# Side-chain substitutions in a minibinder for MntR

Our target was the transcriptional regulator MntR, from the PVC group of bacteria.

Target sequence: MGGKRQLSASLEDYLEAIYVIIQDKDVARPKDVAQHLDVAASSVTNALQGLVKRGLVNHAPYDSIALTERGEELAVGVLHRHQVLTRFFTDVLSVDADAAARCACKMEHAVCDVVLNRLVDYAKFVKHSRPAGVRWVEGTGFVADEHLSEGGANA

Starting binder: NAARRRQLRLLRALARALRRFARRRRRRRGDDFSDDDDDFIFYMFNAYFAVKNEFDDDDDDDEDSEEVRRELRELRRLLFRLYYRSERRR

Folding the sequences together gives this model.
């Protein structure tokens, strides 16, 4: 265990869940986390122990869970990666929202910063270059909304 | 430390922009986020992480670093709540 490793995908899911629950309900308890992630109570207990050991969460009064400042930063970092991927899939690739969210949930733990930053920059580029939007058309491929089939009509 | 001073200028500009955004929303009396509001929050958040990542990559730890750290903490506190509200609407 000489070097630091990126937090595991599983522990990132737990951090994100704790953050979301706190934002929604003002307090997170192990039962809430188990329900949110659809996992056994023992799995939550083990994950919390790992997060406490890493200084990312603390136990708080009344069986509640508090995020440390570092824990909150990592949790919101996971949410940020999720949002970048989801918006890229919907706004650039024209993927439906549900499929986009499912793929983003799997990819958010693996995407490196340089790729993430380029996804953001490319999405901005597409938005400015194609303000009416881009869509996928079955049988044709990607088309710009202002790029009509009567492209010669404007002379 | 020129890098830390640049980081401070950027963070303070982001904070000013965010405070201006908050004032305009209060005047409109609307609680709903528009698509332009969602984009503003999203790109503010991208800018926040760009500065944070640059700060974390540099090992220098001086008094400018403490000021950058404090500004990052304050901006995070303001932005994360707004970002989560914007995310939920989508």
């Amino acid at each position: 265990m000489g070097g630091k490793r990126q937090l595991s995908a599983s522990l990132e899911d737990y951090l994100e869940a704790i953050y979301v629950i706190i934002q929604d309900k003002d307090v997170a308890r192990p039962k809430d986390v188990a329900q949110h992630l659809d996992v056994a109570a023992s799995s939550v207990t083990n994950a919390l122990q790992g997060l406490v050991k890493r200084g990312l969460v603390n136990h708080a009064p009344y069986d509640s869970i508090a995020l440390t400042e570092r824990g909150e930063e990592l949790a919101v970092g996971v949410l940020h990666r999720h949002q970048v991927l989801t918006r890229f899939f919907t706004d650039v690739l024209s993927v439906d929202a549900d499929a986009a969210a499912r793929c983003a949930c799997k990819m958010e733990h693996a995407v490196c910063d340089v790729v993430l930053n380029r996804l953001v920059d490319y999405a901005k580029f597409v938005k400015h270059s194609r303000p009416a939007g881009v869509r996928w058309v079955e049988g044709t491929g990607f088309v710009a909304d202002e790029h009509l089939s009567e492209g010669g009509a404007n002379a | 430390n020129a890098a830390r001073r640049r980081q401070l200028r950027l963070l303070r500009a982001l904070a000013r922009a965010l405070r201006r955004f908050a004032r305009r929303r209060r005047r409109r009396r609307g609680d709903d986020f528009s698509d332009d509001d969602d984009d503003f929050i999203f790109y503010m958040f991208n800018a926040y992480f760009a500065v944070k990542n640059e700060f974390d990559d540099d090992d220098d730890d001086d008094e400018d670093s403490e000021e950058v750290r404090r500004e990052l903490r304050e901006l995070r506190r303001l932005l994360f709540r707004l970002y989560y509200r914007s995310e939920r609407r989508r």

Every structure and binding change described here was predicted by computer, and none was measured at the bench.

## Lys52Arg and Arg76Ile

We began with Lys52Arg and Arg76Ile. The binder's Lys52, on helix 2, formed a salt bridge with target Glu73, while its Arg76, on helix 3, paired with target Glu69, Glu72 and Glu73.

The pair was predicted to weaken binding, and the starting design remained the template, our best so far. The variant could not be placed reliably on the target. Removing a positive charge beside those glutamates is a plausible cause, though either substitution could have been responsible.

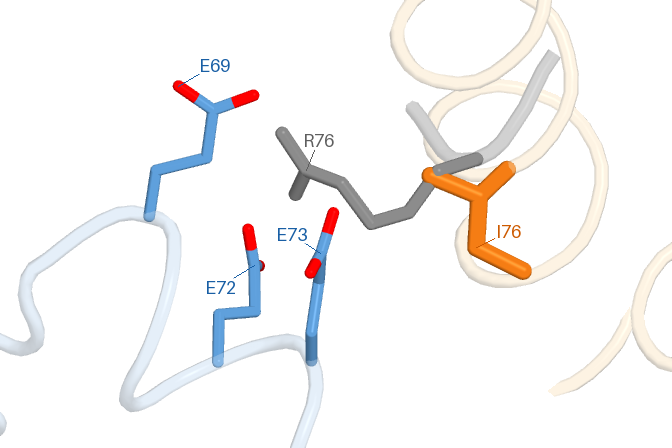
Arg76Ile, overlaid on the earlier design's pose, by target Glu69, Glu72 and Glu73, with the old side chain gray, the new one orange and target residues blue. Only one of the repeated predictions is pictured each time, with dashes for its possible hydrogen bonds; the text counts only contacts that most of the models share.

## Val51Leu

Next came Val51Leu, at a binder position on helix 2 with no consistent target contact.

Predicted binding was essentially unchanged, so valine stayed. Leucine did not engage the target either, which probably left its extra carbon with nothing to contribute.

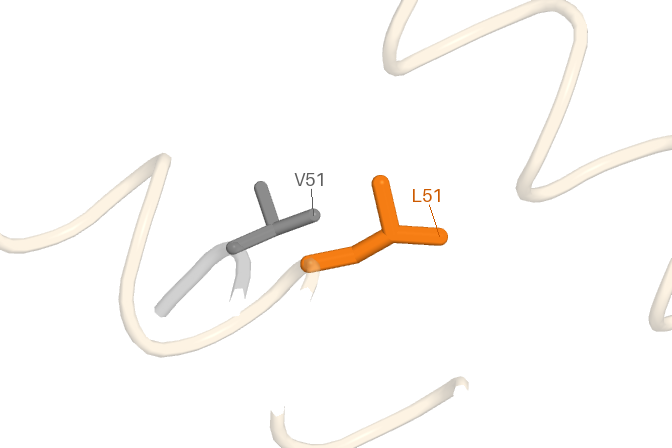
Val51Leu, with no target residue near enough to show.

## Tyr43Glu

Tyr43Glu replaced a ring on the binder's helix 2 that lay against target Val120 and Lys124.

The variant came out level in the prediction and was set aside. Glutamate only grazed target Lys124 and lost touch with Val120, suggesting that the ring had been dispensable.

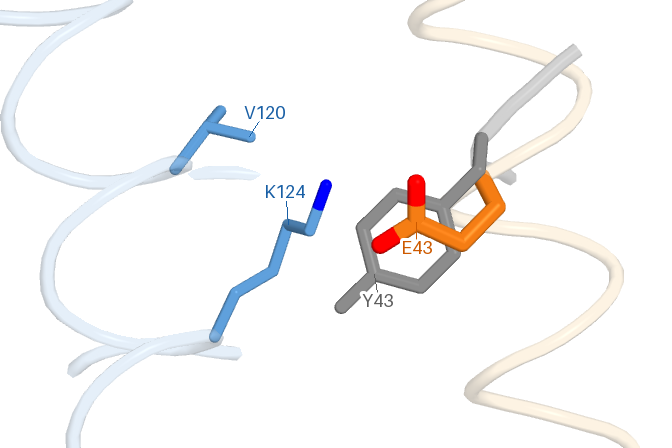
Tyr43Glu beside target Val120 and Lys124.

## Tyr83Trp

On helix 3, the binder's Tyr83 rested against target Leu79, His80 and Gln83. Tyr83Trp enlarged that ring.

Predicted affinity held steady, and tyrosine remained. Tryptophan stayed against target Leu79 and Gln83 and hydrogen-bonded to the latter, but left His80. The gain and the loss may have cancelled.

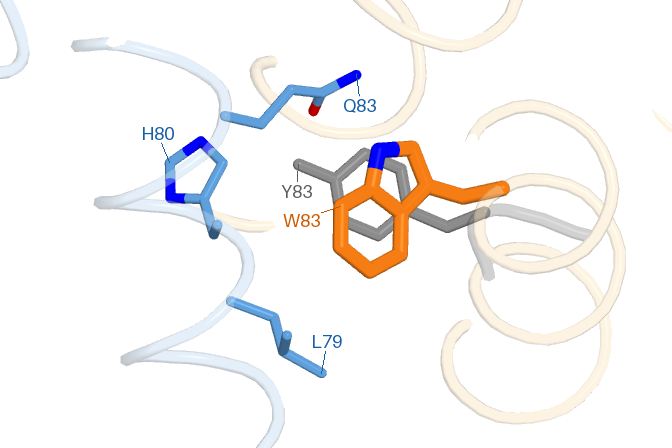
Tyr83Trp with target Leu79, His80 and Gln83.

## Tyr84Phe

Its neighbor in the binder, Tyr84, touched target Val20, Gln23 and Asp24, and hydrogen-bonded to Asp24. Tyr84Phe removed the hydroxyl.

This made no clear difference to predicted binding, and the template stood. Phenylalanine settled against target Tyr19, Val20 and Gln23. The hydrogen bond was apparently worth little, as often happens when water can take a partner's place.

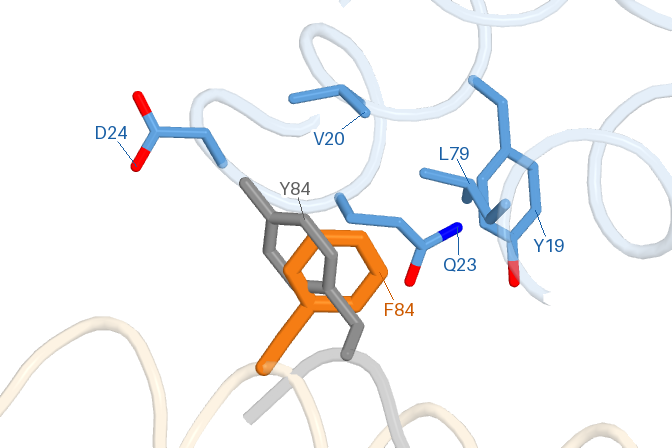
Tyr84Phe among target Tyr19, Val20, Gln23, Asp24 and Leu79.

## Phe80Arg and Arg90Phe

We then had Phe80Arg with Arg90Phe. The binder's Phe80, on helix 3, lay against target Glu72 and Val76, with a backbone hydrogen bond to target Tyr19. Its terminal Arg90 sat against the like-charged target Arg87.

The variant came out behind in the prediction and was dropped. Its position on the target was too uncertain to read contacts from. A charge may have suited the surface around target Val76 poorly, but the two substitutions were not separated.

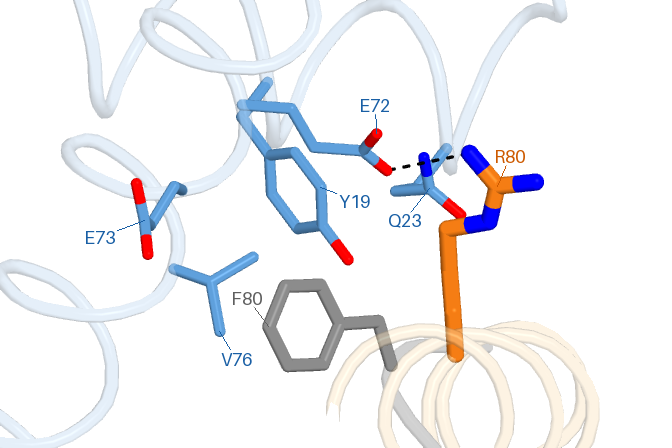
Phe80Arg near target Tyr19, Gln23, Glu72, Glu73 and Val76.

## Glu87Gln

Glu87Gln neutralized a binder residue on helix 3 that just brushed target His82 and Gln83.

Predicted binding stayed about the same, as did the template. Glutamine only skimmed target Gln83, so this charge probably mattered little. Elsewhere, the binder's Phe42 reached target His80 and its Asn53 hydrogen-bonded to target Asp113, without evident benefit.

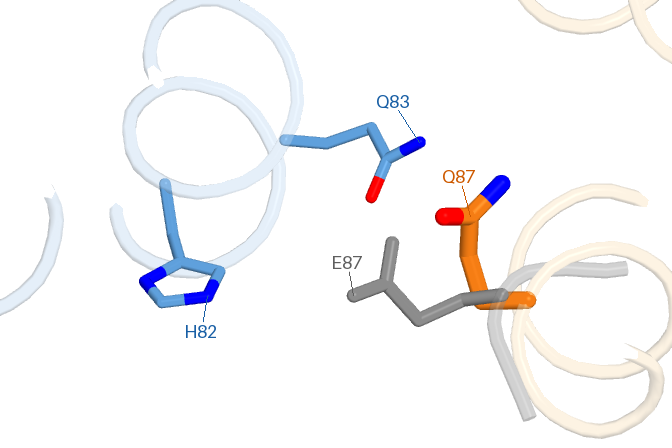
Glu87Gln next to target His82 and Gln83.

## Phe45Met

The binder's Phe45, on helix 2, pressed against target Val76 and His80. Phe45Met exchanged its ring for a flexible, still hydrophobic chain.

Predicted affinity rose sharply, and this variant became the template. Methionine touched the same target residues, while the binder's Tyr48 gained a hydrogen bond to target Glu73. The Phe42 and Asn53 contacts seen with Glu87Gln also reappeared, but they had brought no gain there. Perhaps the pliable chain let the helix seat better, although the contacts alone did not explain so large an effect.

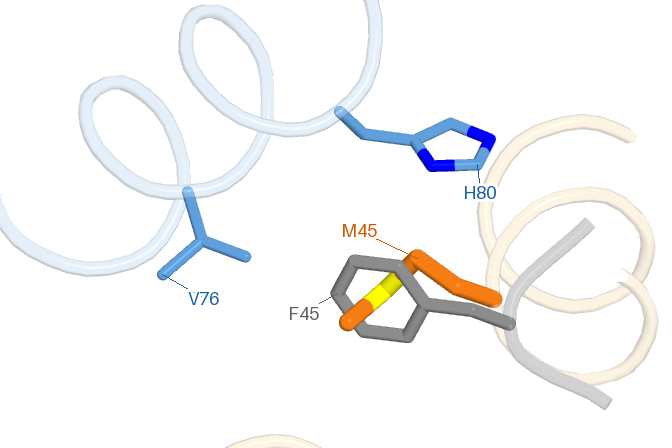
Phe45Met against target Val76 and His80.

## Arg76Lys and Arg90Ser

In this template, the binder's Arg76 formed salt bridges with target Glu69 and Glu72, and its Arg90 still leaned on target Arg87. The next variant combined Arg76Lys with Arg90Ser.

It came out even in the prediction and was not kept. Lysine paired with target Glu69 and Glu73 and hydrogen-bonded to the Glu69 backbone, while serine made no lasting contact. Either basic side chain seemed able to serve the acidic patch.

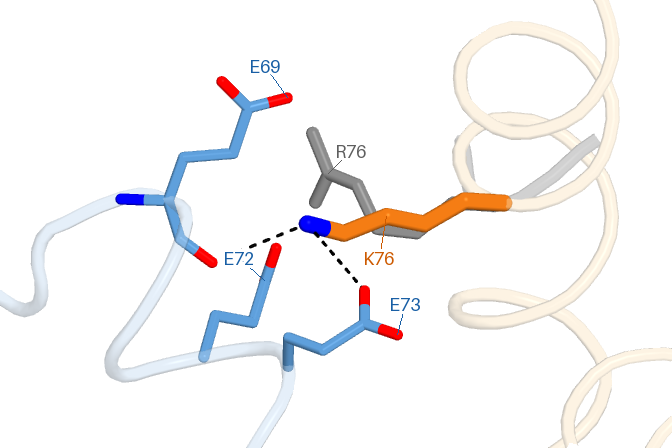
Arg76Lys facing target Glu69, Glu72 and Glu73.

## Tyr84Leu

Tyr84Leu returned to the binder's Tyr84, which now lay against target Tyr19, Val20 and Gln23 and still hydrogen-bonded to target Asp24.

The substitution was predicted to stabilize the complex and joined Met45 in the template. Leucine gave up the hydrogen bond, kept the other contacts and added target Leu79. The binder's Phe80 also closed against target Tyr19, and its Met45 shifted from target Val76 toward Gln83. Since phenylalanine had been neutral in the earlier template, leucine's compact, branched shape probably mattered more than losing the hydroxyl.

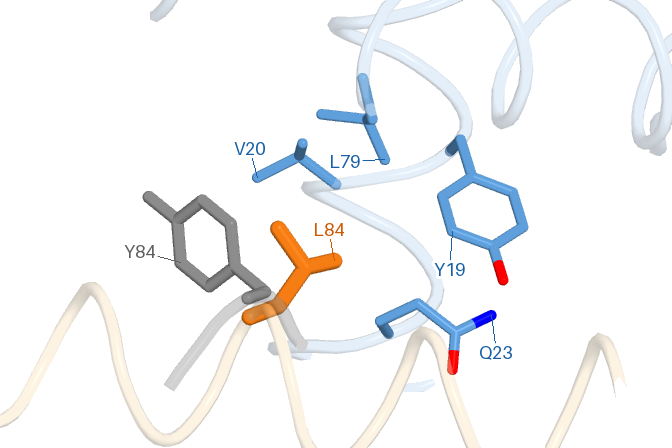
Tyr84Leu, with the old binder overlaid on the new pose, among target Tyr19, Val20, Gln23 and Leu79.

## Arg69Phe and Phe80Val

Arg69Phe and Phe80Val both fell on the binder's helix 3. Arg69 had hardly reached target Glu69, whereas Phe80 covered target Tyr19, Val76 and Leu79.

Predicted binding was reduced, so neither was retained. The new Phe69 rested against target Glu69. Valine kept target Tyr19 and Val76 but fell short of Leu79, and the binder's Leu84 lost both Tyr19 and Leu79. A smaller residue may have loosened this hydrophobic cluster, though Arg69Phe could have shared the blame.

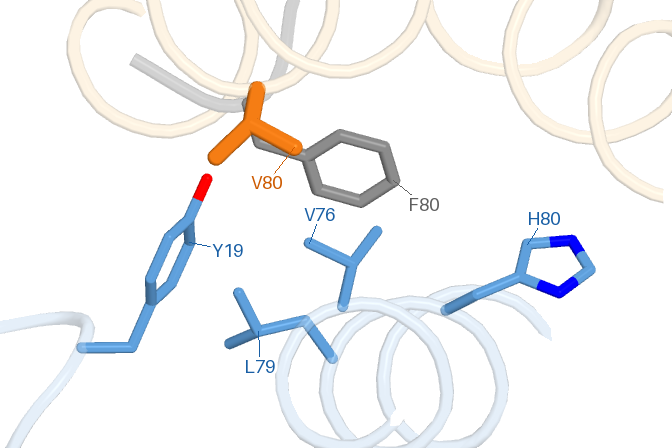
Phe80Val with target Tyr19, Val76, Leu79 and His80.

## Asn46Leu and Arg76Gln

The binder's Asn46, on helix 2, hydrogen-bonded to target His80 and touched Val120. Its Arg76 now paired with target Glu72 and lay along Val76. The substitutions here were Asn46Leu and Arg76Gln.

Predicted affinity fell steeply, and the template was left as it was. The new residues each kept their contact with a target valine, but the hydrogen bond and salt bridge vanished, and the binder's Met45 left target His80. Those polar links were probably important, in proportions this variant could not reveal.

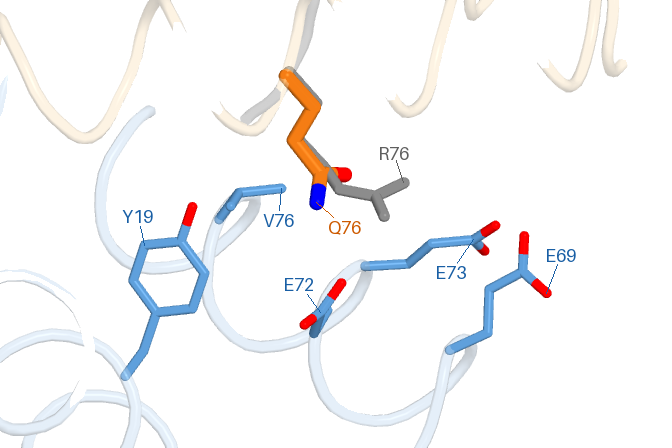
Arg76Gln near target Tyr19, Glu69, Glu72, Glu73 and Val76.

## Asn53Arg

Asn53Arg lengthened a residue on the binder's helix 2 that had no regular target partner in this template.

The variant was predicted to bind about equally well, and asparagine stayed. Arginine reached target Asn117 with a hydrogen bond, whose value may have been offset by the cost of immobilizing a long side chain.

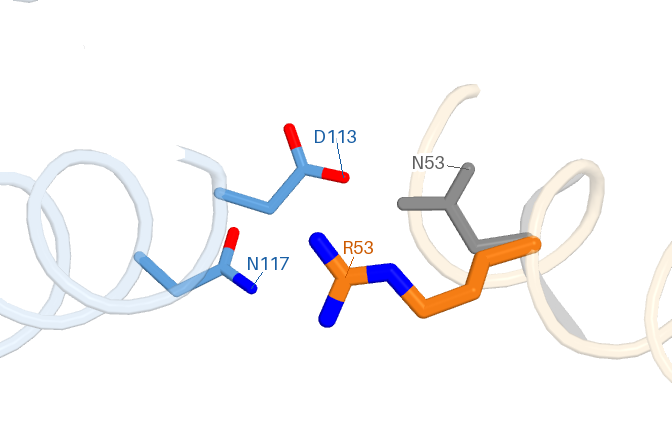
Asn53Arg with target Asp113 and Asn117.

## Phe42Leu and Arg81Ala

Phe42Leu and Arg81Ala shortened two binder residues. Phe42, on helix 2, lay against target Gln83, Val84 and Arg87, and Arg81, on helix 3, hydrogen-bonded to target Gln23.

Predicted binding hardly moved, and neither was adopted. Leucine kept target Gln83 and Val84 but not Arg87, while alanine lost the hydrogen bond. Those contacts may have been minor, or balanced by gains such as the binder's Tyr43 meeting target Val120.

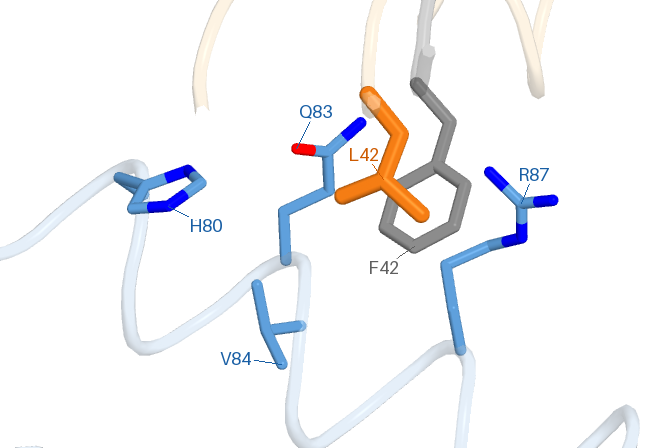
Phe42Leu beside target His80, Gln83, Val84 and Arg87.

## Asp31Gln

Asp31Gln removed a charge from a binder loop, at a position with no persistent target contact.

The prediction put this variant on a par with the template, which we kept. Glutamine found no partner either, as one might expect away from the interface.

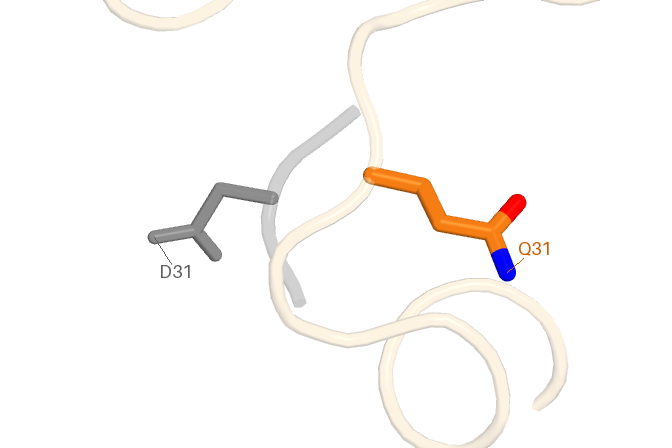
Asp31Gln, with the old binder overlaid on the new pose and no target residue close enough to draw.

## Phe42Met

Phe42Met revisited the binder ring that rested on target Gln83, Val84 and Arg87.

There was no real change in predicted affinity, so phenylalanine remained. Methionine preserved all those contacts, suggesting that this site accepted various hydrophobic shapes. The exchange that had helped at binder position 45 was evidently no general recipe.

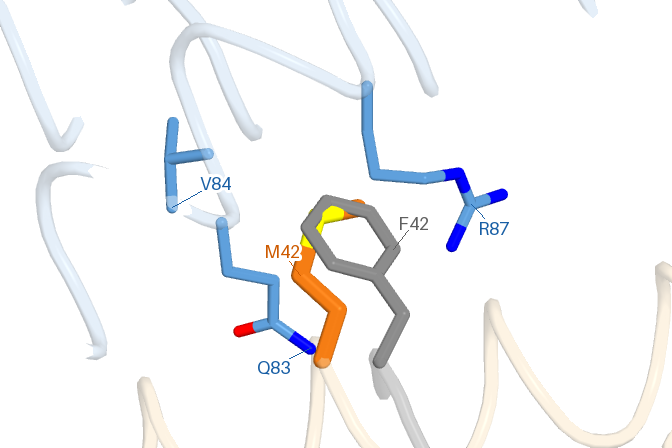
Phe42Met against target Gln83, Val84 and Arg87.

## Asp38Arg and Tyr83Phe

The binder's Asp38, on helix 2, shared a backbone hydrogen bond with target Arg87, and its Tyr83 touched target Leu79 and Gln83. This variant carried Asp38Arg and Tyr83Phe.

Together they were predicted to strengthen binding, and both entered the template. Yet Arg38 merely brushed target Arg87, and Phe83 kept only target Gln83. The binder's Arg76 did gain contact with target Glu73, but the contacts offered no convincing explanation, and neither substitution could be credited alone.

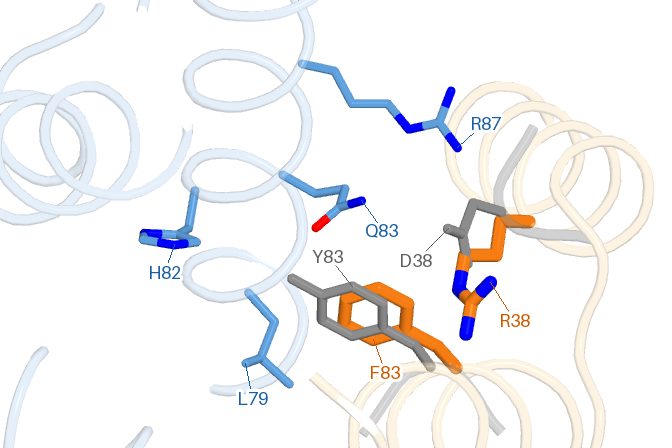
Tyr83Phe and Asp38Arg with target Leu79, His82, Gln83 and Arg87.

## Asn53Arg on the new template

Asn53Arg then came up again, with the binder's Asn53 still lacking a consistent partner.

Predicted binding was again about unchanged, and the template stood. Arginine once more hydrogen-bonded to target Asn117, while the binder's Arg81 lost its bond to target Gln23. As before, the new bond seemed to add little overall.

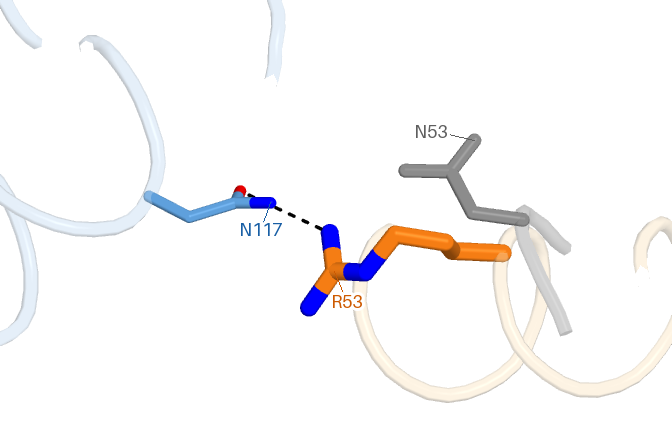
Asn53Arg beside target Asn117.

## What MntR wants from a binder

The best design carried Asp38Arg, Phe45Met, Tyr83Phe and Tyr84Leu. Its interface was modelled with confidence, and it came out far ahead of the starting binder in the prediction.

Final binder: NAARRRQLRLLRALARALRRFARRRRRRRGDDFSDDDRDFIFYMMNAYFAVKNEFDDDDDDDEDSEEVRRELRELRRLLFRLFLRSERRR

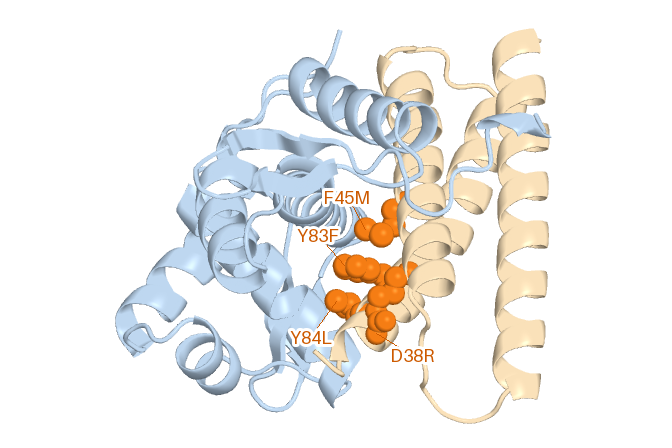
The whole final complex, with the target pale blue, the binder pale orange and side chains that differ from the start as orange spheres.

The predictions favored a well-fitted hydrophobic center on the binder's helices 2 and 3. That meant flexible methionine at position 45, against target His80 and Gln83, and leucine at 84, among target Tyr19, Val20, Gln23 and Leu79. The binder's Phe80 appeared to need its bulk over target Tyr19 and Val76. Its Phe49, never varied, covered target Val76, Gly77 and His80. Binder position 42 tolerated phenylalanine, methionine or leucine, and Phe83 was favored in combination with Arg38.

Around that center, the predictions favored complementary polar groups. The binder's Lys52, Arg73, Arg76 and Arg77 met the target's acidic Glu69, Glu72 and Glu73, and lysine also served at binder position 76. The binder's Asn46 hydrogen-bonded to target His80. Its untested Asp39 paired with target Arg87 and Lys127, and its Arg88, also untested, with target Asp24.

The substitutions to avoid, by these predictions, were those that neutralized binder position 76, shrank or charged Phe80, or removed the Asn46 hydrogen bond, although each warning came from paired substitutions. Changes at binder positions 31, 43, 51, 53 and 87 offered little predicted benefit, even when they added a hydrogen bond.